Reshaping a minibinder against a phage tail assembly protein

The surface covered by this binder was a patch of helices and adjoining loops on a phage tail assembly protein from Paraburkholderia, where exposed hydrophobic side chains lay among polar and charged ones.

Target sequence: MNDFDEEAKKEDPPAELPSEKTIVLRKPITIGAGADQVVYSEITLNEPSVDQIEKFIKKLKGTNEIDAMRYFVALVSGVLPSVIGQMGARDWNDAQEYLQAFFPKSGSPAIGNM

Starting sequence of the 94-residue minibinder: HHHHRRRRERERELERRMQPLYRRFLRRFVRDFERNEREFRRNRRAAERALERAERDFERAAERRFGGDDLLPFVLPFFRFMFRVGFFILMFLR

In silico complex, binder last:
């Protein structure tokens, strides 16, 4: 029965998120030229600390949503915001997908009762 | 030719144009939260439903203003994330 698949997903709590996520860039990012060039082939995001979330919220209040999100991704990856700004759209969306899970959403009622 | 650069530039432009609309609906949600704060802190599901309504209302308004832009479905997830950040701030930092 097709309904069992939907009910099974509804009954299971989501798996705990990994404390880091490595995004293999679809198009590597190159910074600089010649002997001093740096190439990023991947970006590793870490679970945000409370301090990093606070910094993100301060940036959001002081600037705008687009700049604040770039800054936040930079904080949790250890990569400069200017490099983060060169990420392709699909890689950028993958980063957002990982990070948004650390902000409470209306979870399933089962999670909210725990 | 760099078709991907053009598309990303159009996405960023649409994001900028949508920010004022997002902020309007976020402010409405914040006011509703402040009016109903005791109820929302006691009944998280009521607060979550109010957030979902604010998101739907924003998306409806965005479709009315920007529905001709084929990039709209790709930009909306960013603003859904920002609504969740706003909810997090109200519930946990205030």
């Amino acid at each position: 029965m097709n309904d069992f698949d939907e009910e099974a997903k509804k009954e299971d709590p989501p798996a705990e998120l990994p404390s880091e996520k490595t995004i293999v860039l679809r198009k590597p990012i190159t910074i600089g030229a010649g002997a001093d060039q740096v190439v990023y082939s991947e970006i590793t995001l870490n679970e945000p600390s409370v301090d990093q979330i606070e910094k993100f919220i301060k940036k959001l209040k002081g600037t705008n949503e687009i700049d604040a999100m770039r800054y936040f991704v930079a904080l949790v990856s250890g990569v400069l915001p200017s490099v983060i700004g060169q990420m392709g759209a699909r890689d950028w969306n993958d980063a957002q997908e990982y990070l948004q899970a650390f902000f409470p959403k209306s979870g399933s009622p089962a999670i909210g009762n725990m | 030719h760099h078709h991907h650069r053009r598309r990303r530039e159009r996405e960023r432009e649409l994001e900028r144009r949508m920010q004022p609309l997002y902020r309007r609906f976020l402010r409405r949600f914040v006011r509703d939260f402040e009016r109903n704060e005791r109820e929302f802190r006691r009944n998280r599901r009521a607060a979550e439903r109010a957030l979902e309504r604010a998101e739907r209302d924003f998306e409806r308004a965005a479709e009315r203003r920007f529905g001709g832009d084929d990039l709209l479905p790709f930009v909306l997830p960013f603003f859904r994330f920002m609504f969740r950040v706003g909810f997090f701030i109200l519930m946990f930092l205030r």

All structures, and the effects of all mutations, were inferred by computation rather than measured.

At the start, the binder's third helix laid mostly nonpolar side chains across the patch, while its first helix ran past target Glu65, Ile66 and Arg70. Each variant was made by mutating the incumbent, the best binder so far, and was compared with it.

The first variant combined p.Gln19Ser, p.Phe78Arg and p.Arg84Leu. In the binder's first helix, Gln19 hydrogen-bonded to target Glu65. In its third, Phe78 lay against target Glu65, Ile66, Met69 and Gln96, and Arg84 bonded to the target backbone at Gln100 and Phe103. Binding was evaluated for the trio, which was predicted to hurt it badly. No reliable pose emerged. A charge on a largely nonpolar site may have contributed, but no mutation was isolated.

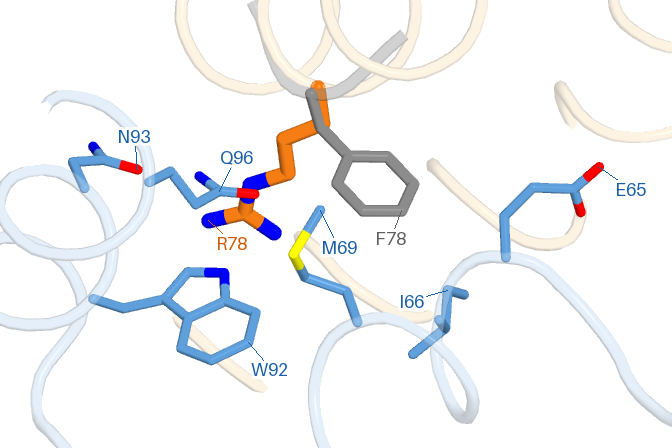
The p.Phe78Arg mutation overlaid on the earlier pose, with the old side chain gray, the new one orange and target residues, including Ile66 and Met69, blue. Each close-up shows one of several predicted models, with close polar atoms joined by dashes; the discussion ignores those that don't recur across predictions.

Next, p.Arg12Glu reversed a first-helix charge that sat close to target Arg70. This mutation helped predicted binding and was carried forward. The glutamate formed a salt bridge with target Arg70 and touched Ile66. Relief of the repulsion between two arginines was a likely reason for the gain.

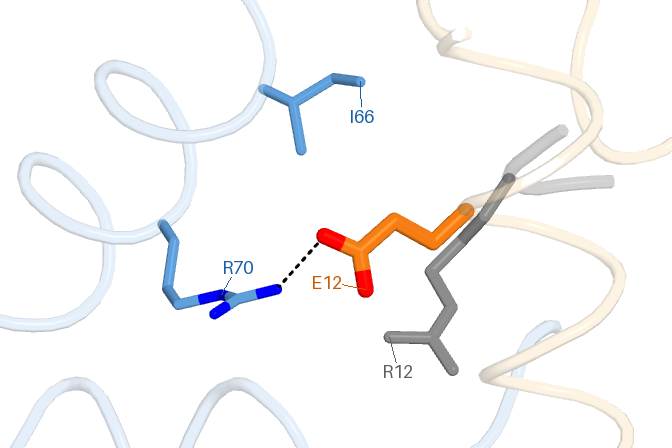
The p.Arg12Glu mutation beside target Ile66 and Arg70.

The mutation p.Phe78Ser removed the ring that rested on target Glu65, Ile66, Met69 and Gln96. Put simply, the binder was predicted to stick far less tightly. Serine hydrogen-bonded to target Trp92 and Gln96, and contacts shifted elsewhere, but these bonds apparently could not replace a broad hydrophobic contact.

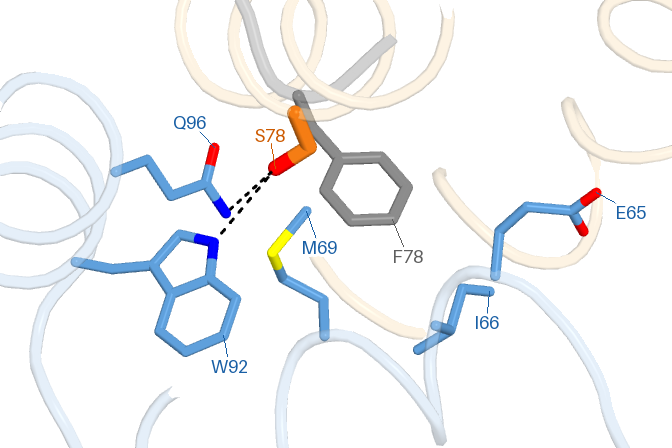
The p.Phe78Ser mutation among target Ile66, Met69, Trp92 and Gln96.

Another variant joined p.Glu48Lys, p.Arg84Val and p.Phe88Leu. Binder Glu48, in the second helix, touched target Lys105 and Ser106, while third-helix Arg84 and Phe88 together covered target Gln100 and Phe103 through Lys105. The computed consequence was greatly weakened binding. The binder could not be placed with confidence, so the contacts offered no explanation.

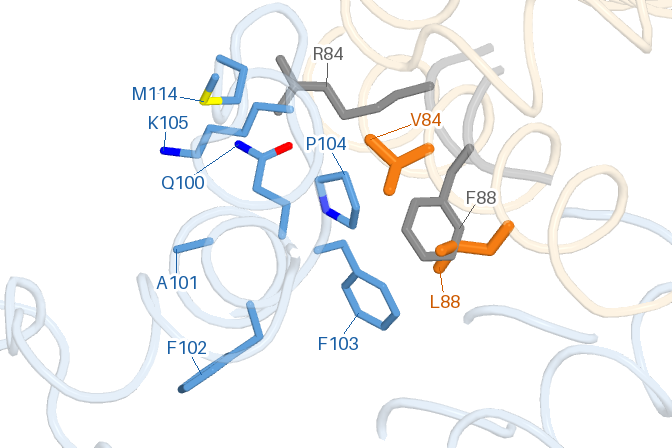
The p.Arg84Val and p.Phe88Leu mutations near target Gln100, Phe103 and Pro104.

With p.Gln19Glu, an acid replaced the amide that bonded to target Glu65 and touched Ile66. Modelling of this mutation indicated that it hurt binding. The glutamate hydrogen-bonded to the backbone of both target residues, but its negative charge lay near that of Glu65, which probably repelled it.

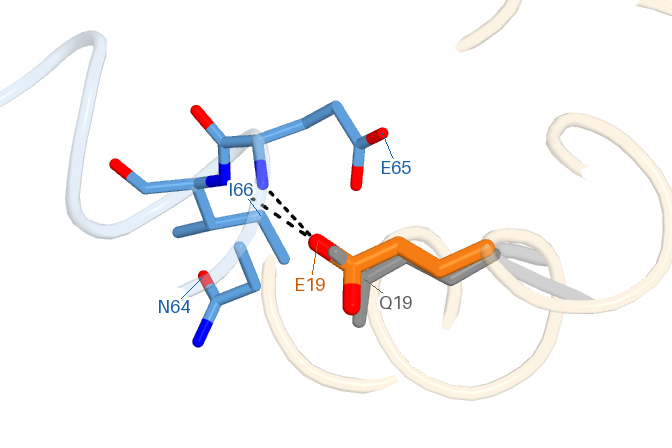
The p.Gln19Glu mutation beside target Asn64, Glu65 and Ile66.

The mutation p.Met82Asp changed a third-helix methionine that leaned on target Glu65. It severely hurt predicted binding and left no trustworthy pose. Aspartate is short and costly to strip of water, and it would plausibly have faced the target's own negative charge.

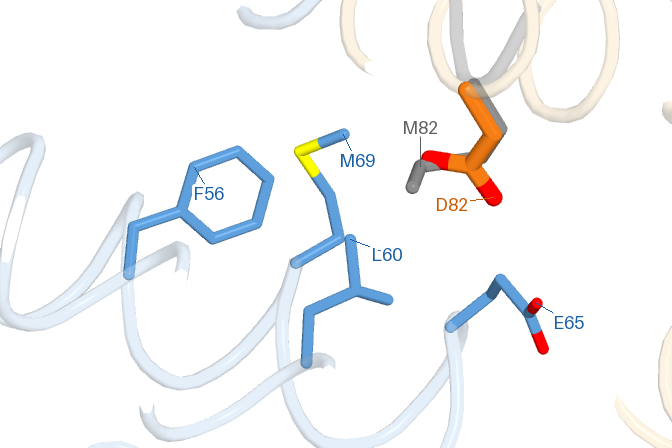
The p.Met82Asp mutation overlaid on the earlier pose near target Phe56, Leu60 and Glu65.

Then p.Gln19Asn shortened the amide side chain that met target Glu65 and Ile66. In short, the binder was expected to stick about as before, and the incumbent stayed. Asparagine kept the hydrogen bond to target Glu65 but lost the contact with Ile66, suggesting that a smaller neutral residue was enough here.

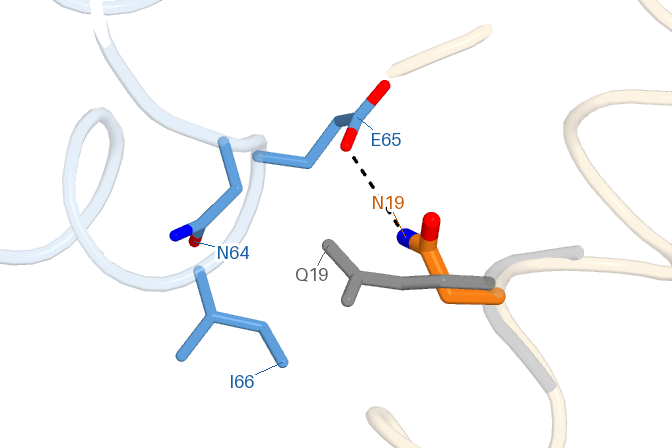
The p.Gln19Asn mutation beside target Asn64, Glu65 and Ile66.

A turn along the first helix, p.Arg23Asn replaced an arginine that formed a salt bridge with target Glu65. The predicted consequence was much weaker binding. Asparagine scarcely reached the glutamate, so both the length and the positive charge of arginine probably mattered.

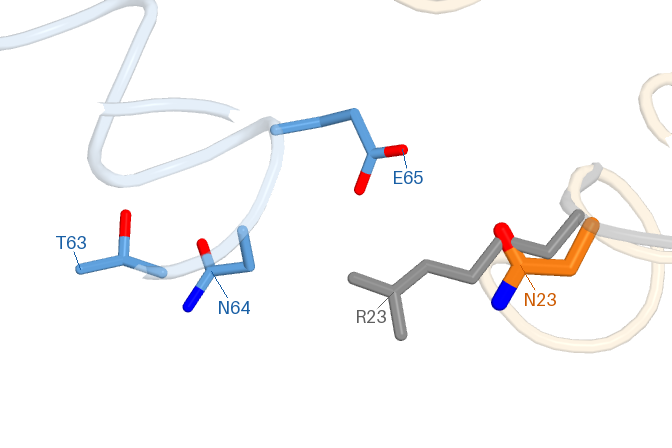
The p.Arg23Asn mutation near target Thr63, Asn64 and Glu65.

The next variant carried p.Glu11Leu, p.Pro77Ser and p.Phe88Leu. On the binder, first-helix Glu11 grazed target Ala89, third-helix Pro77 had no steady partner, and Phe88 covered target Phe103 and Pro104. Binding was computed for the set, which hurt it greatly. Binder Leu11 settled against target Ala89 and Leu88 kept the ring's partners, but contacts elsewhere disappeared, including that of binder Phe81 with target Gln96. Having appeared in two large setbacks, p.Phe88Leu was a suspect, although it was never tested alone.

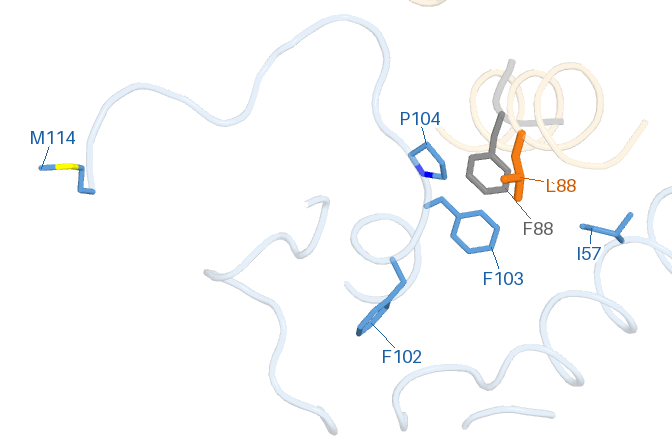
The p.Phe88Leu mutation near target Ile57, Phe103 and Pro104.

The single mutation p.Phe88Glu put an acid in place of that same ring over target Phe103 and Pro104. This sharply reduced predicted binding, and the pose became uncertain. Phenylalanine and proline offer a carboxylate little in exchange for lost water, which likely explained the result.

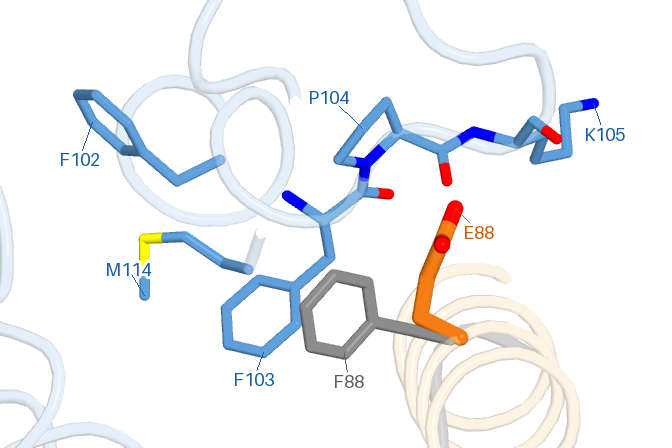
The p.Phe88Glu mutation overlaid on the earlier pose beside target Phe103 and Pro104.

The mutations p.Arg8Ser, p.Glu48Lys and p.Arg84Leu came together. Binder Arg8, in the first helix, bonded to the backbone of target Gly85. Binder Glu48 met target Lys105 and Ser106, and binder Arg84 met target Gln100, Phe103 and Lys105. Put simply, the modelled binder stuck about as tightly as before, and the mutations were not kept. Serine preserved the backbone bond, lysine made no steady contact, and leucine touched the same residues as the arginine it replaced. Barring compensation among them, none of the three original side chains seemed essential.

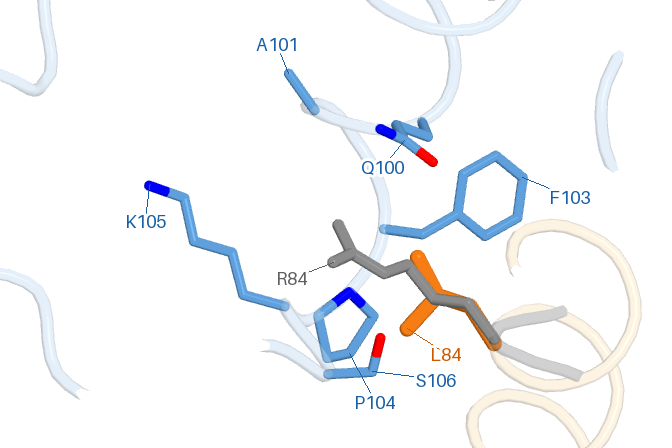
The p.Arg84Leu mutation beside target Gln100, Phe103 and Lys105.

In the third helix, p.Phe87Tyr added a hydroxyl to a ring resting on target Lys105. The consequence was stronger predicted binding, and this variant became the incumbent. Tyrosine kept the contact and hydrogen-bonded to the lysine's backbone. Loops often leave backbone groups free, and the gain probably came from engaging one without giving up any packing.

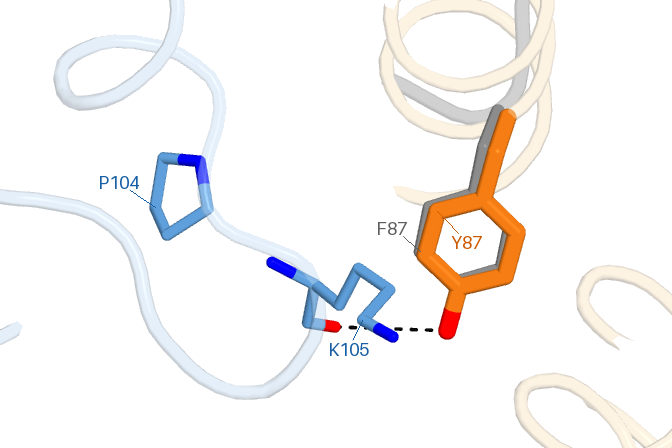
The p.Phe87Tyr mutation beside target Pro104 and Lys105.

Next, p.Glu12Tyr replaced the glutamate that paired with target Arg70 and touched Ile66. When evaluated, it neither helped nor hurt predicted binding appreciably, so glutamate stayed. Tyrosine touched target Ile66 without a salt bridge. This suggested that the earlier gain here owed more to removing arginine than to forming an ion pair.

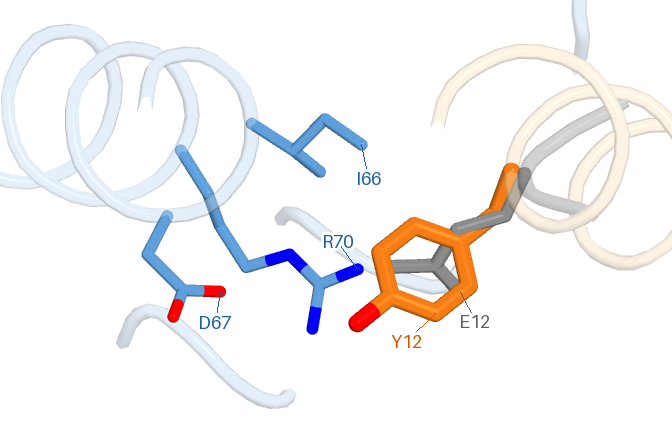
The p.Glu12Tyr mutation near target Ile66, Asp67 and Arg70.

Another combination was p.Arg44His, p.Phe78Arg and p.Phe81Ile. Binder Arg44, in the second helix, skimmed the target loop from Lys105 to Gly107. The two phenylalanines shared target Met69 and Gln96, with binder Phe81 also reaching target Leu99, Gln100 and Phe103. These mutations did great harm to predicted binding, and no dependable pose was found. Losing two central rings was the likeliest cause, though the effects could not be separated.

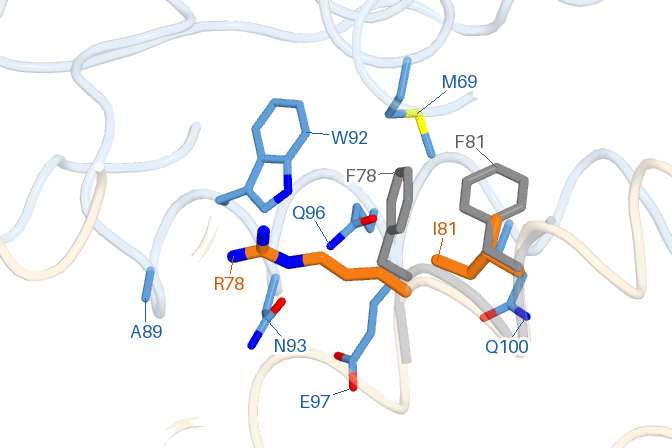
The p.Phe81Ile and p.Phe78Arg mutations overlaid on the earlier pose near target Met69, Gln96 and Gln100.

The mutation p.Val85Trp enlarged a third-helix side chain that sat against target Phe56 and Phe103. In plain terms, the binder was expected to hold on far less tightly. Its placement was unresolved, but tryptophan may simply have been too bulky for a space that suited valine.

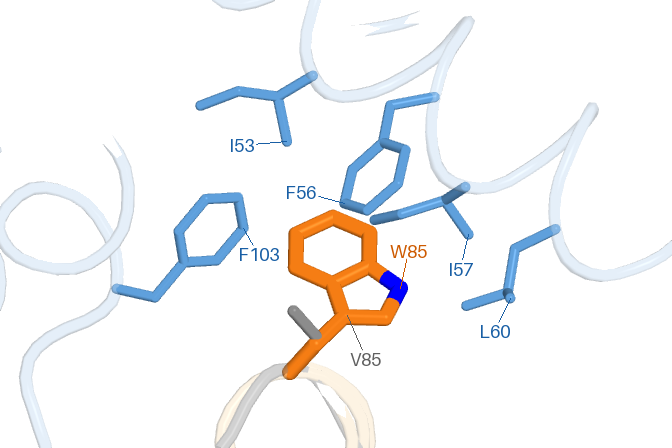
The p.Val85Trp mutation overlaid on the earlier pose among target Phe56, Ile57 and Phe103.

With p.Arg8Ala, the binder lost an arginine that by now only brushed target Gly85, Met87, Ala89 and Trp92. The computed consequence was essentially preserved binding, and the incumbent remained. Alanine still grazed target Gly85 and Met87, consistent with a peripheral position that asked little of its side chain.

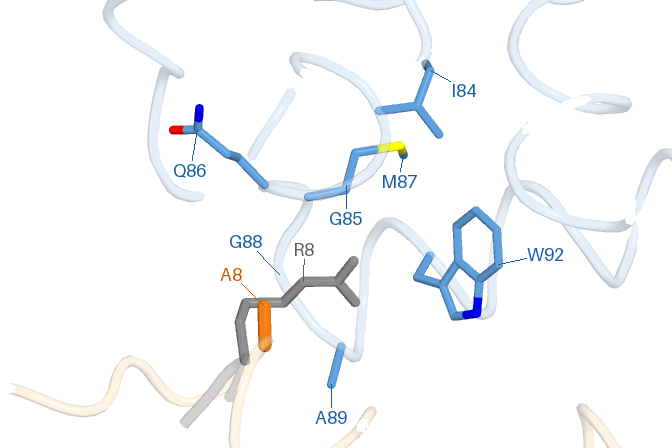
The p.Arg8Ala mutation near target Gly85, Met87, Ala89 and Trp92.

A further variant grouped p.Glu15Tyr, p.Phe78Ile and p.Val85Ala. Binder Glu15, in the first helix, touched target Ile66, binder Phe78 covered the site around target Met69, and binder Val85 met target Phe56 and Phe103. Binding was modelled for the group, which hurt it severely. No convincing pose remained. Shrinking two central hydrophobic residues could have left gaps, although the tyrosine might also have contributed.

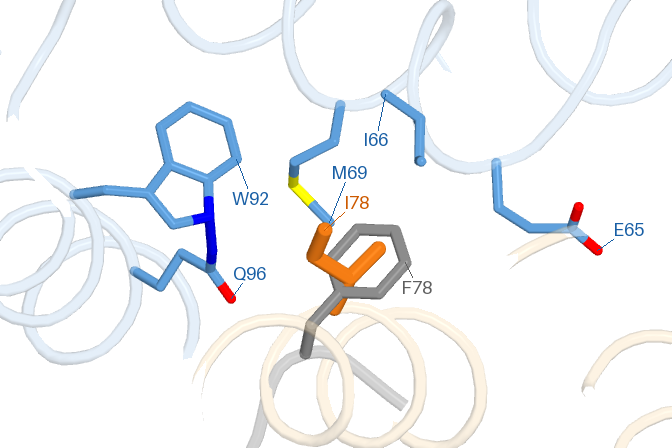
The p.Phe78Ile mutation among target Glu65, Ile66, Met69 and Gln96.

Then came p.Glu12Arg, p.Glu48Arg and p.Leu51Phe. Binder Glu12 paired with target Arg70, while second-helix Glu48 and Leu51 touched target Lys105. This combination lowered predicted binding by a wide margin. Binder Arg48 met target Ser106 and binder Phe51 stayed on target Lys105, but the restored Arg12 again faced target Arg70. That repulsion fitted the earlier results, though it may not have explained the whole loss.

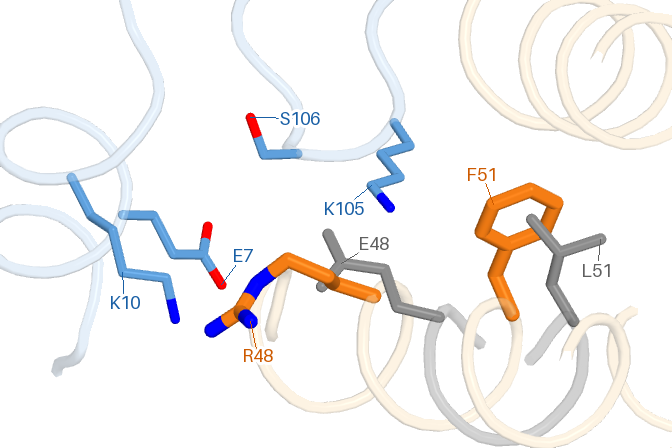
The p.Glu48Arg and p.Leu51Phe mutations near target Lys105 and Ser106.

The mutations p.Gln19Leu, p.Arg80Gln and p.Phe92Tyr were tried together. Binder Gln19 bonded to target Glu65 and touched Ile66, third-helix Arg80 grazed target Gln100, and Phe92, in a binder loop, lightly met target Pro104 and Lys105. Put simply, the binder was predicted to stick more tightly, and all three were kept. Leucine lay against target Glu65 and Ile66, glutamine remained marginal, and tyrosine hydrogen-bonded to the backbone of target Gly107. Among other new contacts, binder Arg16 formed a salt bridge with target Asp67. Any of these changes could have helped.

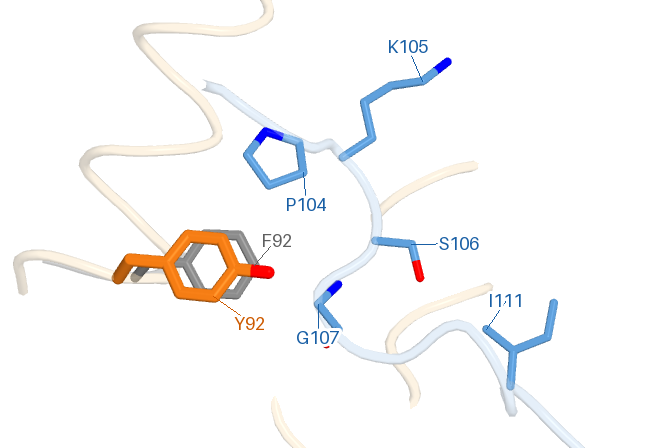
The p.Phe92Tyr mutation near target Pro104, Lys105 and Gly107.

That variant was the best overall. It carried p.Arg12Glu, p.Gln19Leu, p.Arg80Gln, p.Phe87Tyr and p.Phe92Tyr, had a confidently modelled interface, and was predicted to bind far better than the starting design.

Final sequence: HHHHRRRREREEELERRMLPLYRRFLRRFVRDFERNEREFRRNRRAAERALERAERDFERAAERRFGGDDLLPFVLPFFQFMFRVGYFILMYLR

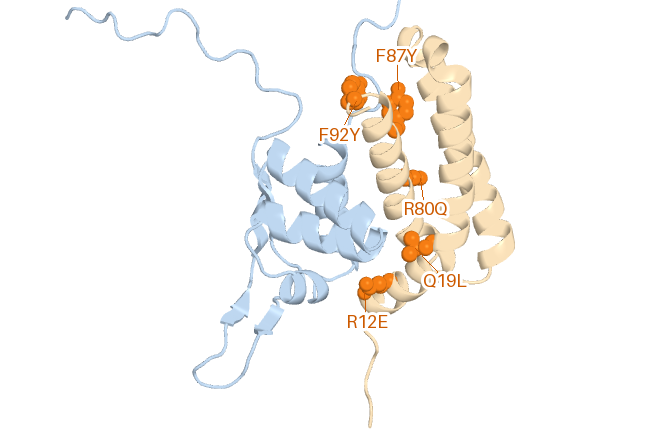
The final complex, with the target pale blue, the binder pale orange and side chains that differ from the start as orange spheres.

The predictions favored a closely fitted hydrophobic face on the binder's third helix: Phe78 and Phe81 over target Met69, uncharged Met82 beside target Glu65, compact Val85 against target Phe56 and Phe103, and Phe88 on target Phe103 and Pro104. Single mutations supported positions 78, 82, 85 and 88, while the case for 81 rested on its contacts and one combined variant. Around this face, they favored arginine at binder position 23 to pair with target Glu65, glutamate or tyrosine at 12, a neutral residue at 19, and tyrosine at 87, and possibly 92, to bond with the backbone of the target loop. Binder position 8 appeared tolerant. They disfavored polar or charged replacements in the hydrophobic face, great bulk at 85, acids beside target Glu65 and arginine facing target Arg70.